# Mutational analysis of a minibinder against a bacterial methyltransferase domain-containing protein

The site examined here posed a mixed chemical problem. Greasy and aromatic side chains offered a surface to bury, but lysine, aspartate, glutamate and histidine lay among them, and the strands also presented backbone groups able to hydrogen-bond. A binder therefore had to cover nonpolar surface without leaving polar groups unsatisfied. The flexible start of the target chain, which carries an arginine, lay at one edge.

The target was a methyltransferase domain-containing protein from Bacteria, and the binder was a 68-residue minibinder. Structures and outcomes alike were computed, not measured: each change in binding is a shift in how a structure prediction model rated the interface. Each mutant was compared with the incumbent, the best design up to that point.

Target sequence: MRGVGGADNYQRLELAYRLGDPWNMDSGLEQARFAATNALVERAFGRVGSLLEIGCGEGHQSLALQSLAGQVHGIDVSPTAIERARARVPGARFAATDIAGQPWGQQAGRFDLVLACEVLYYIKDIPATLERMNHLGRACFVTFFAPALGRVGPHLEQVPGLQKDWIHHDGVTWLACWWRNPG

Starting binder sequence: SNPLLWVVPIFTNREDLVHFLFQIYRYDEGDEEILEEIKEAIRVAAGGDEDEYERYYSQFKELVERYR

Backbone model:
């Protein structure tokens, strides 16, 4: 579980999006993950007023999240991904930025829910990202594929009241964690 | 400092835990350190019961052998 990349080199991520999804060997696997993630978010939080999805990519998860939120906001550092996300989910708001630059307000508790699905193991400074998520979100929800547990898990173990579950499809497990922030 | 221990409780049956542990083992290419972490996780899941430990570990070894 120590072989997962942790680089914050956004240029490599943008190149992958410009070439489509060349490492997606099973589109059914991705669809199953998005659906299972959405079901788990609904179980944990029901419907919320506003949410921010970090690393929204081309908006596949964002589209599913529209059924759970009054307003979906998504960010990704890839302008190419954001362009595609806007076309896929015209009812949501998207920006090509990192969490520090998102343009929809920076006050504490700005979003009812802040999500980072399959993102944290690519982040160089996970503690700083979690701190920003905890500031902006009244609650947080994250997923990461199970072999990234060694990189991601230690940063989550100290979160008070954190809930955990897992998602499985075709031999692949993702871990899910969520928590509510005290006011 | 075994991160597997943190997630052991979320697996409600033996088969799910064993498949998760095999995914971890296979991804790290069977590293000796990860194998010891896996054995520790199985011991915790077995709750100190040696018969349960052997049931878990036998299933794990069966997967390792099947996919070597």
């Amino acid at each position: 579980m120590r072989g997962v990349g942790g680089a914050d080199n956004y240029q490599r991520l943008e190149l992958a999006y410009r070439l489509g999804d060349p490492w997606n060997m099973d589109s059914g696997l991705e669809q199953a993950r998005f659906a299972a993630t959405n079901a788990l978010v609904e179980r944990a939080f029901g419907r919320v007023g506003s949410l921010l999805e970090i690393g929204c990519g081309e908006g596949h998860q964002s589209l599913a999240l529209q059924s759970l939120a009054g307003q979906v906001h998504g960010i990704d550092v890839s302008p190419t991904a954001i362009e595609r996300a806007r076309a896929r989910v015209p009812g949501a708001r998207f920006a090509a930025t990192d969490i520090a630059g998102q343009p929809w307000g920076q006050q504490a508790g700005r979003f009812d829910l802040v999500l980072a699905c399959e993102v944290l193991y690519y982040i160089k400074d996970i503690p700083a990202t979690l701190e920003r998520m905890n500031h902006l979100g009244r609650a947080c929800f994250v997923t990461f594929f199970a072999p990234a547990l060694g990189r991601v898990g230690p940063h989550l173990e100290q979160v008070p009241g954190l809930q955990k579950d897992w998602i499985h499809h075709d031999g692949v497990t993702w871990l899910a964690c969520w928590w509510r922030n005290p006011g | 400092s075994n991160p597997l221990l943190w997630v052991v409780p979320i697996f409600t049956n033996r088969e799910d835990l064993v498949h998760f542990l095999f995914q971890i083992y296979r991804y790290d290419e069977g590293d000796e350190e990860i194998l010891e972490e896996i054995k520790e996780a199985i011991r915790v899941a077995a709750g100190g019961d040696e018969d349960e430990y052997e049931r878990y570990y036998s299933q794990f070894k069966e997967l390792v052998e099947r996919y070597r």

In the starting model, the binder's first helix placed Pro3, Leu4, Trp6, Val7 and Ile10 against the target. Phe11 followed in a loop, and the second helix contributed Asp16, Phe20, Gln23, Ile24 and Tyr27. Binder Glu33, on the third helix, paired with target Arg2.

## Phe11→Pro

The Phe11→Pro mutant greatly underperformed the incumbent in silico, and the starting design was retained. Binder Phe11 had lain against target Trp166 from the loop after the first helix, whereas Pro11 made no lasting contact with the target. Neighboring Ile10 also lost its backbone hydrogen bond to Trp166. New contacts from binder Val7 and Thr12 to Trp166 did not compensate. The likely reason is the loss of a large aromatic surface.

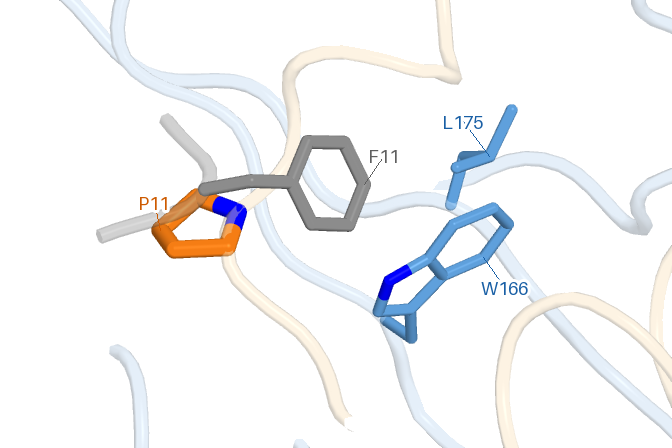
Close-up of Phe11→Pro with target residues Trp166 and Leu175; the old side chain is gray, the new one orange and the target's residues blue. The close-ups each come from a single predicted structure, whose polar contacts are dashed; the text counts only contacts that most of the models share.

## Pro3→Met with Gln23→Asp

This pair of mutations was predicted to be tolerated, with no real change in rank, and was not carried forward. On the first helix, Met3 gave up target Met1 and Gly150 but kept Leu149 and reached Gly153, Pro154 and Glu157. On the second helix, Asp23 kept the hydrogen bonds of Gln23 to target Thr173 but lost contact with Pro147 and Val172. Gains and losses may have offset each other, though the pair cannot show what either mutation did alone.

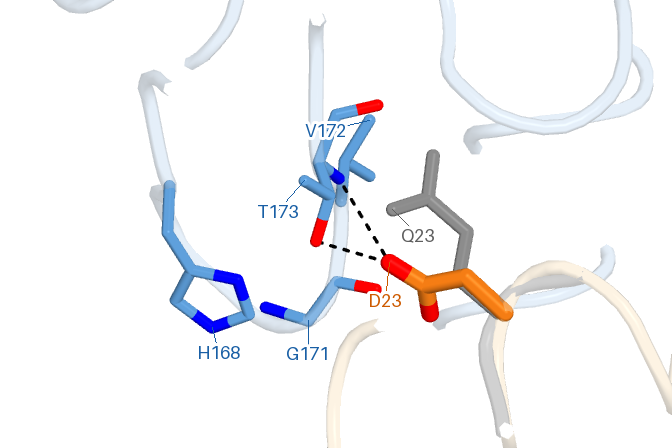
Close-up of Gln23→Asp with target residues His168, Gly171, Val172 and Thr173, the old binder laid onto the new pose.

## Asp28→Tyr

The Asp28→Tyr mutation was predicted to be advantageous, and the mutant became the incumbent. Asp28, late in the second helix, had made only marginal contact with target Met1, Arg2 and Gly3. Tyr28 instead formed a side-chain hydrogen bond to the backbone of target Pro147. Tyrosine probably suited this edge because it combines a broad ring with a polar hydroxyl.

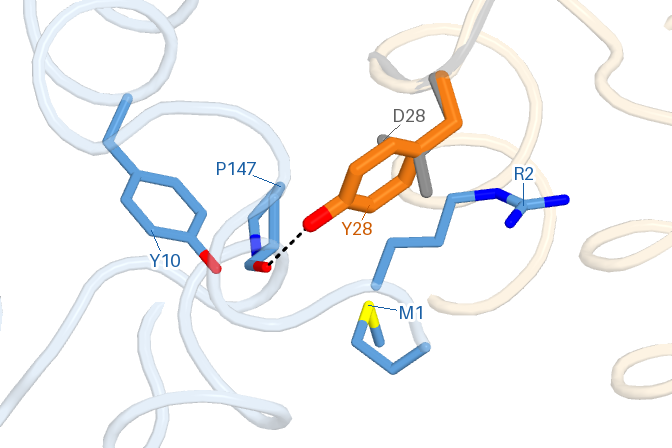
Close-up of Asp28→Tyr with target residues Met1, Arg2, Tyr10 and Pro147, the old binder laid onto the new pose.

## Trp6→Leu

Computed binding went down sharply in the Trp6→Leu mutant, so the Tyr28 design stayed in place. Trp6, in the first helix, had covered target Leu149, Gly153, Leu156, Glu157, Leu162, Lys164 and Cys177. Leu6 still touched Gly153, Glu157 and Lys164 and kept the backbone hydrogen bond to Lys164, but it lost the other four. Leucine is nonpolar too, so size was the probable shortfall.

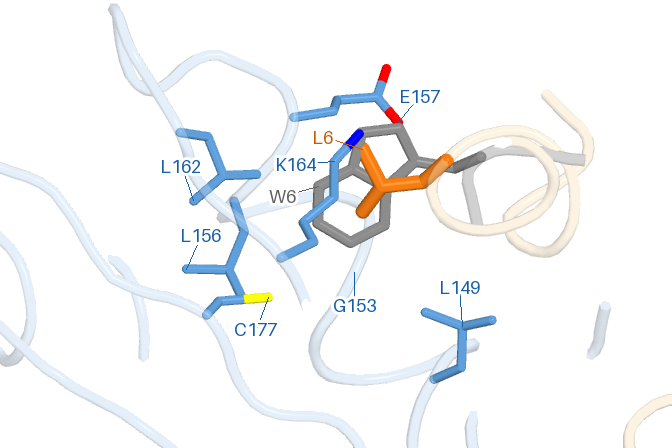
Close-up of Trp6→Leu with target residues Leu149, Gly153, Leu156, Glu157, Leu162, Lys164 and Cys177.

## Phe20→Met with Gln23→Glu

This double mutant outperformed the incumbent in silico and replaced it. Both positions lie on the second helix. Met20 kept the contact of Phe20 with target Ala146 and added Thr173. Glu23 exchanged Pro147 for Gly171 while keeping Val172 and the hydrogen bonds to Thr173. Elsewhere, binder Phe11 gained contact with target Leu175. The added contacts agree with the improvement, but the two mutations were made together and the credit cannot be divided.

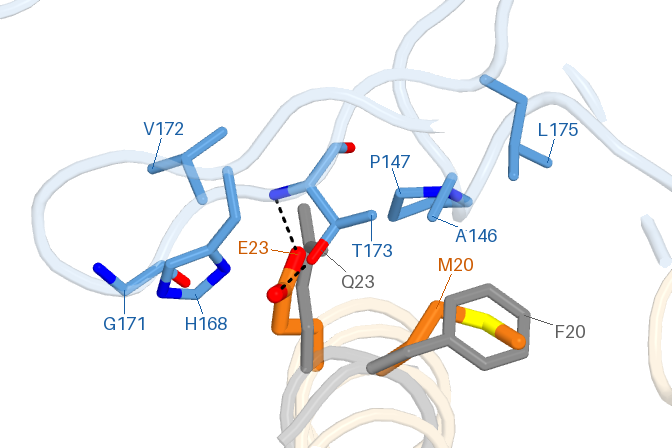
Close-up of Gln23→Glu and Phe20→Met with target residues Ala146, Pro147, His168, Gly171, Val172, Thr173 and Leu175.

## Asp16→Val

The Asp16→Val mutant ranked level with the incumbent, which was kept. At the start of the second helix, Val16 maintained the contact with target Trp166 and added His168. Other contacts were reshuffled: binder Leu4 and Ile34 left target Met1, and Tyr28 lost a hydrogen bond to the backbone of Arg2, while Pro3, Val7 and Phe11 each gained a neighbor. The negative charge at position 16 was apparently not essential.

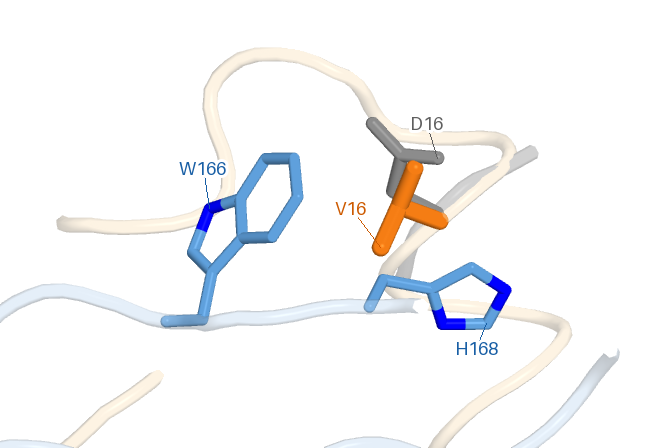
Close-up of Asp16→Val with target residues Trp166 and His168, the old binder laid onto the new pose.

## Asp31→Ile

Replacing Asp31 was predicted to be tolerated, with rank essentially unchanged, and the incumbent stayed. Asp31, in the loop after the second helix, had formed a salt bridge with target Arg2. Ile31 made no stable contact with the target at all. The salt bridge therefore seems to have added little to predicted binding.

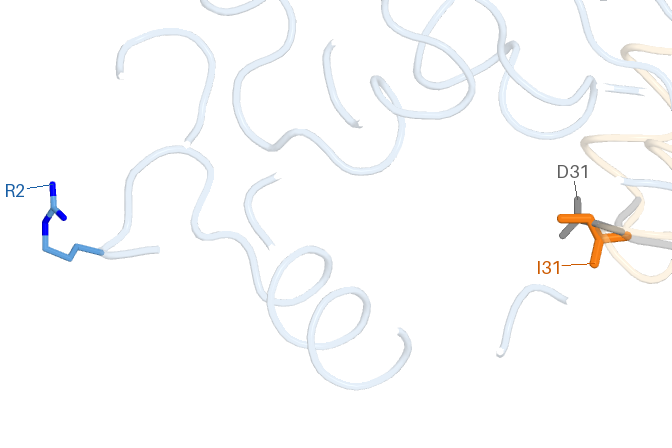
Close-up of Asp31→Ile with target residue Arg2.

## Glu23→Thr

The Glu23→Thr mutant ranked lower than the incumbent, which was retained. Thr23 still hydrogen-bonded to the target backbone, at Gly171 and Thr173, but it lost its packing against Val172 and touched Phe145 and Pro147 instead. The whole pose shifted, and binder Ile10 lost its backbone hydrogen bond to target Trp166. The shorter side chain may have been unable to hold the original arrangement.

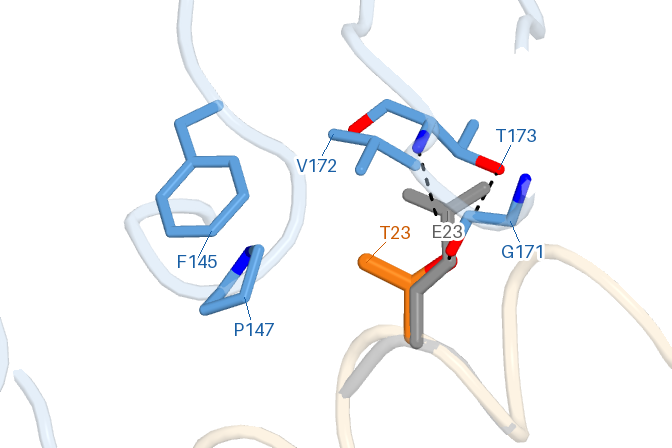
Close-up of Glu23→Thr with target residues Phe145, Pro147, Gly171, Val172 and Thr173, the old binder laid onto the new pose.

## Asp16→Tyr with Glu23→Val

Together, these mutations were predicted to be severely damaging, and the incumbent was unchanged. Tyr16 kept target Trp166 and added His168. Val23, however, retained none of the contacts Glu23 had made with Gly171, Val172 and Thr173, hydrogen bonds included, and touched only Pro147. Valine's lack of a polar group probably contributed, but Asp16→Tyr was not tested alone and may share the blame.

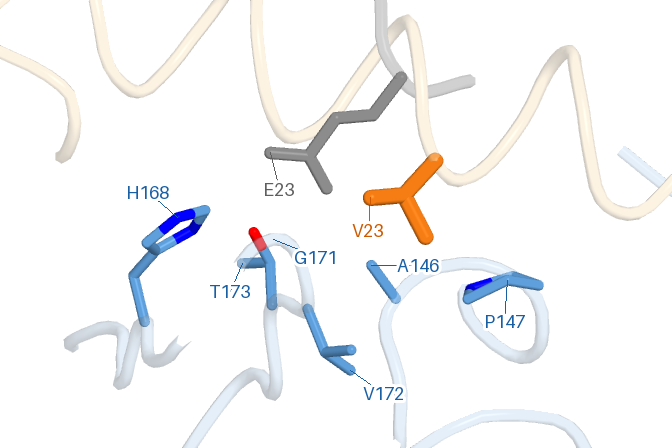
Close-up of Glu23→Val with target residues Ala146, Pro147, His168, Gly171, Val172 and Thr173.

## Trp6→Thr

The Trp6→Thr mutant fell far below the incumbent, which was kept. The model no longer placed the binder with confidence, so no new contacts can be read. What Trp6 had supplied was wide coverage of target residues from Leu149 to Cys177. Threonine is much smaller and partly polar, and probably could not replace that surface.

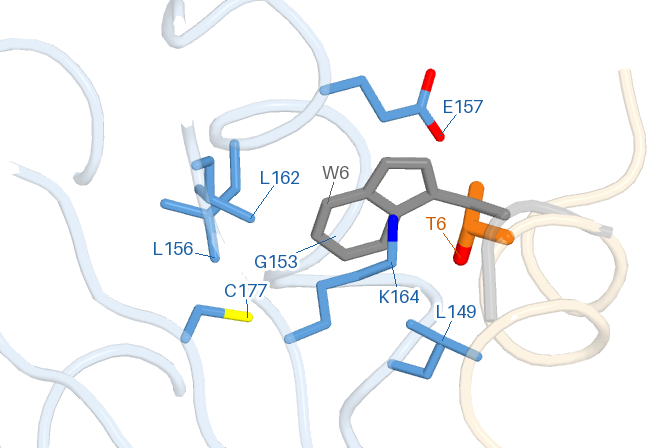
Close-up of Trp6→Thr with target residues Leu149, Gly153, Leu156, Glu157, Leu162, Lys164 and Cys177, the mutant laid onto the earlier design's pose.

## Val7→Ala

Computed binding went down in the Val7→Ala mutant, and the incumbent held its place. Val7, in the first helix, had packed against target Leu149, a contact that became marginal with Ala7. Binder Leu4 moved from target Met1 to Leu149, while Ile10 lost its backbone hydrogen bond to Trp166. The smaller side chain probably left too little nonpolar surface here.

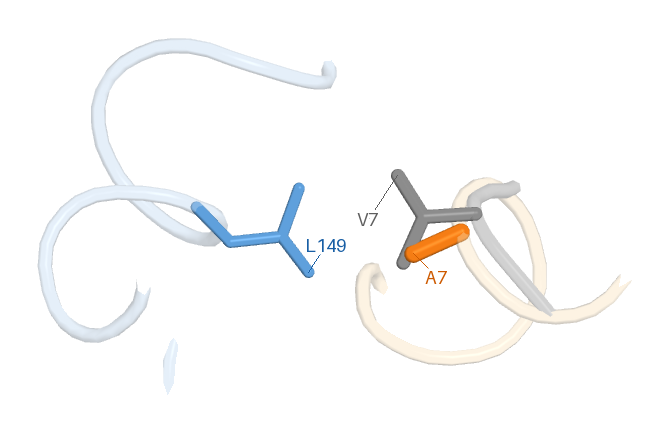
Close-up of Val7→Ala with target residue Leu149, the old binder laid onto the new pose.

## Ile10→Met

The Ile10→Met mutation was predicted to be strongly damaging, so the incumbent remained. Ile10, near the end of the first helix, had packed against target Lys164, Asp165 and Trp166 and hydrogen-bonded to Trp166 through its backbone. With Met10, no reliable placement emerged. Methionine is also nonpolar and of similar bulk, so the known contacts do not explain so large a drop.

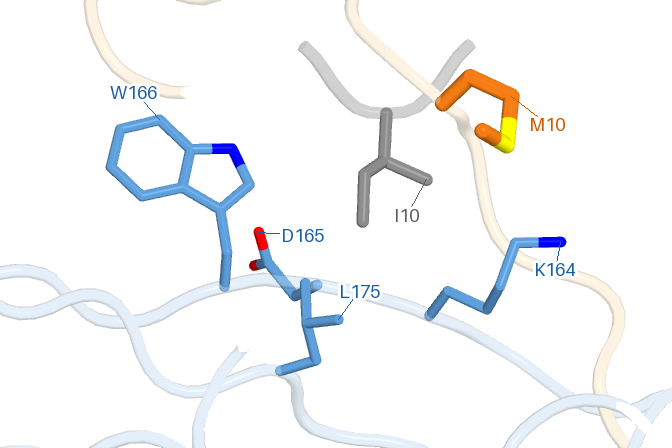
Close-up of Ile10→Met with target residues Lys164, Asp165, Trp166 and Leu175, the mutant laid onto the earlier design's pose.

## Phe11→Val

The Phe11→Val mutant ranked much lower than the incumbent, which was not replaced. In the incumbent, binder Phe11 touched both Trp166 and Leu175 of the target. With Val11, the predicted complex lost its definition. Valine is nonpolar but smaller and not aromatic, which again points to the value of a large ring at this position.

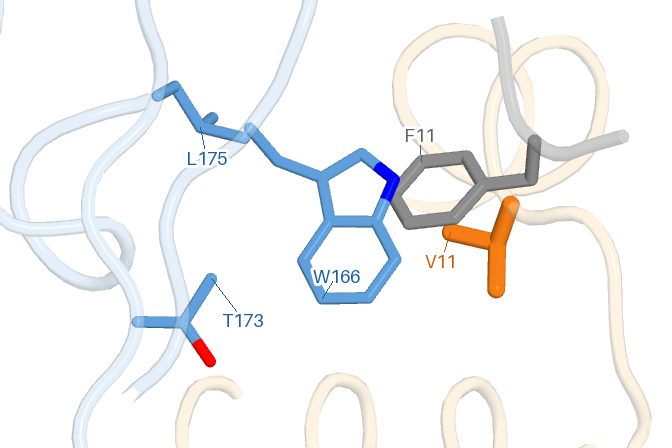
Close-up of Phe11→Val with target residues Trp166, Thr173 and Leu175.

## Tyr27→Gln

The Tyr27→Gln mutant underperformed in silico, and the incumbent was kept. Tyr27, on the second helix, had packed against target Phe145 and Pro147, and Gln27 held only Pro147. Binder Leu4 and Ile24 also lost contacts, with Met1 and Pro147 respectively. A polar, non-aromatic side chain was probably a poorer partner for this nonpolar pair.

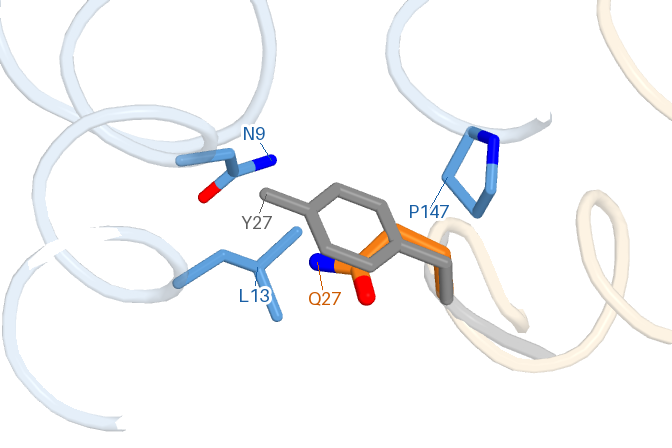
Close-up of Tyr27→Gln with target residues Asn9, Leu13 and Pro147, the old binder laid onto the new pose.

## Leu4→Ala

Trimming Leu4 was predicted to be highly damaging, and the incumbent stayed. Leu4, early in the first helix, had packed against target Met1, and the Ala4 mutant gave no dependable pose. Loss of nonpolar bulk is a plausible factor. The Met1 contact alone cannot account for the drop, because the Asp16→Val mutant lost it too without falling in rank.

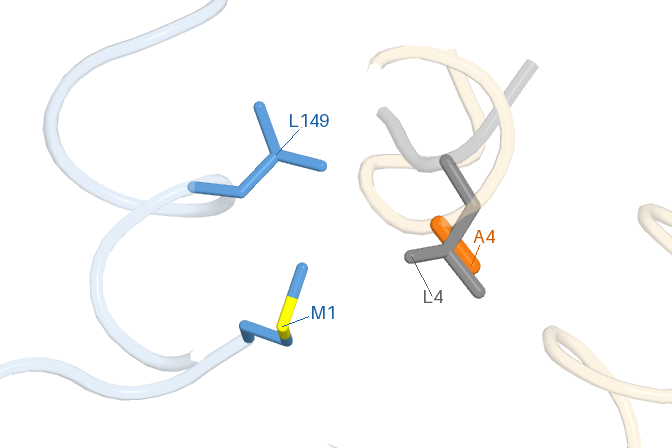
Close-up of Leu4→Ala with target residues Met1 and Leu149, the mutant laid onto the earlier design's pose.

## Ile10→Leu with Tyr27→Phe

This pair matched the incumbent without displacing it. Leu10 kept target Lys164, Asp165 and the backbone hydrogen bond to Trp166, though it no longer packed against Trp166. Phe27 preserved both contacts of Tyr27, with Phe145 and Pro147. The aromatic ring at position 27 thus seems to matter more than its hydroxyl, with the caution that two mutations were made at once.

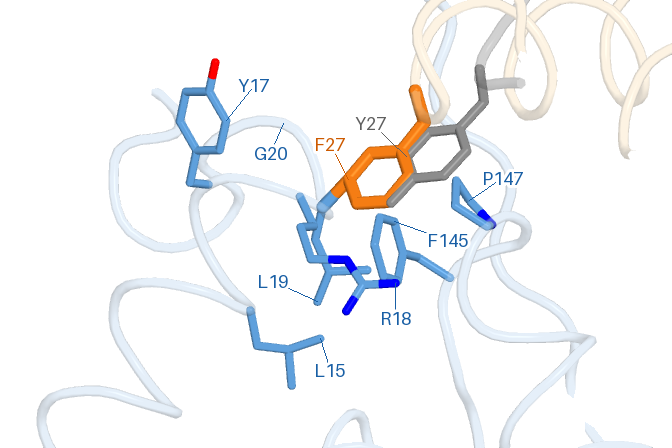
Close-up of Tyr27→Phe with target residues Leu15, Tyr17, Arg18, Leu19, Gly20, Phe145 and Pro147.

## Ile10→Leu

On its own, Ile10→Leu was also predicted to be tolerated, and the incumbent was retained. Leu10 again kept Lys164, Asp165 and the backbone hydrogen bond to target Trp166 while losing its packing there. Binder Val7 gained target Leu175, and Tyr27 gained Leu15. Leucine, like isoleucine a branched nonpolar side chain, apparently served nearly as well.

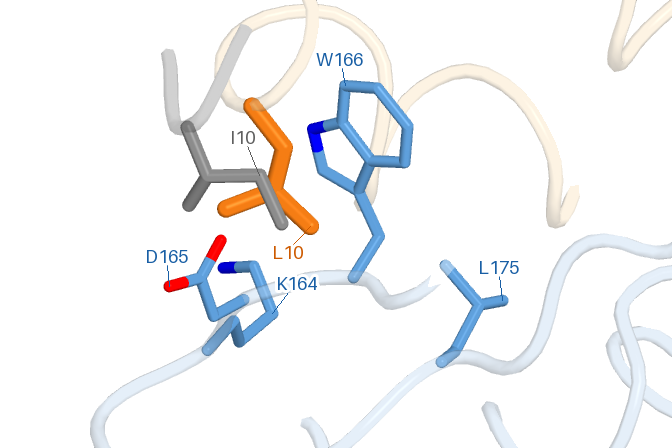
Close-up of Ile10→Leu with target residues Lys164, Asp165, Trp166 and Leu175.

## The best design

The highest-ranked design carried Asp28→Tyr, Phe20→Met and Gln23→Glu, and it outperformed the starting design in silico. Its interface was modelled with confidence.

Final binder sequence: SNPLLWVVPIFTNREDLVHMLFEIYRYYEGDEEILEEIKEAIRVAAGGDEDEYERYYSQFKELVERYR

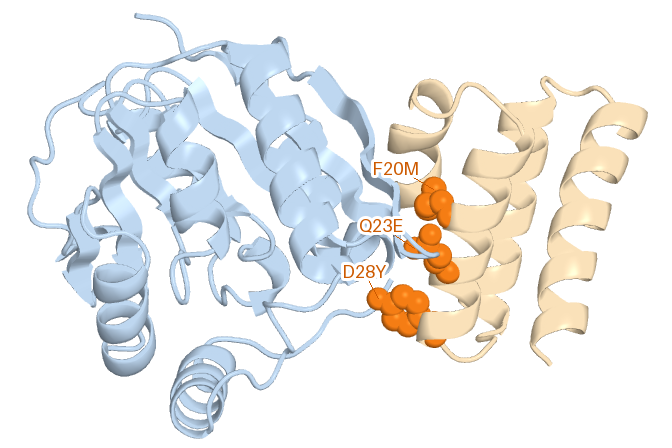
The whole final complex, with the target in pale blue, the binder in pale orange and the side chains that differ from the start as orange spheres.

## What this target wants from a binder

The predictions favor a nonpolar first helix. Position 6 carried the widest contact and called for tryptophan, as both leucine and threonine ranked far lower. Leucine at position 4 and valine at position 7 were each preferred to alanine. Position 10 accepted isoleucine or leucine but not methionine, for reasons that remain unclear. In the following loop, position 11 favored phenylalanine over proline or valine.

On the second helix, position 23 favored a side chain that could hydrogen-bond around target Thr173. Glutamate was part of the best design, threonine ranked lower, and valine appeared only in a poor double mutant. Position 27 favored an aromatic ring over glutamine, and tyrosine at position 28 was better than aspartate. Methionine at position 20 came with an improvement, but its own share is unknown.

Positions 16 and 31 were more forgiving: valine and isoleucine, respectively, could replace aspartate there at little predicted cost. The predictions advise against shrinking the large nonpolar side chains of the first helix and its loop, and against spending effort on the salt bridge from position 31 to target Arg2. Whether any of these designs binds in reality remains unknown.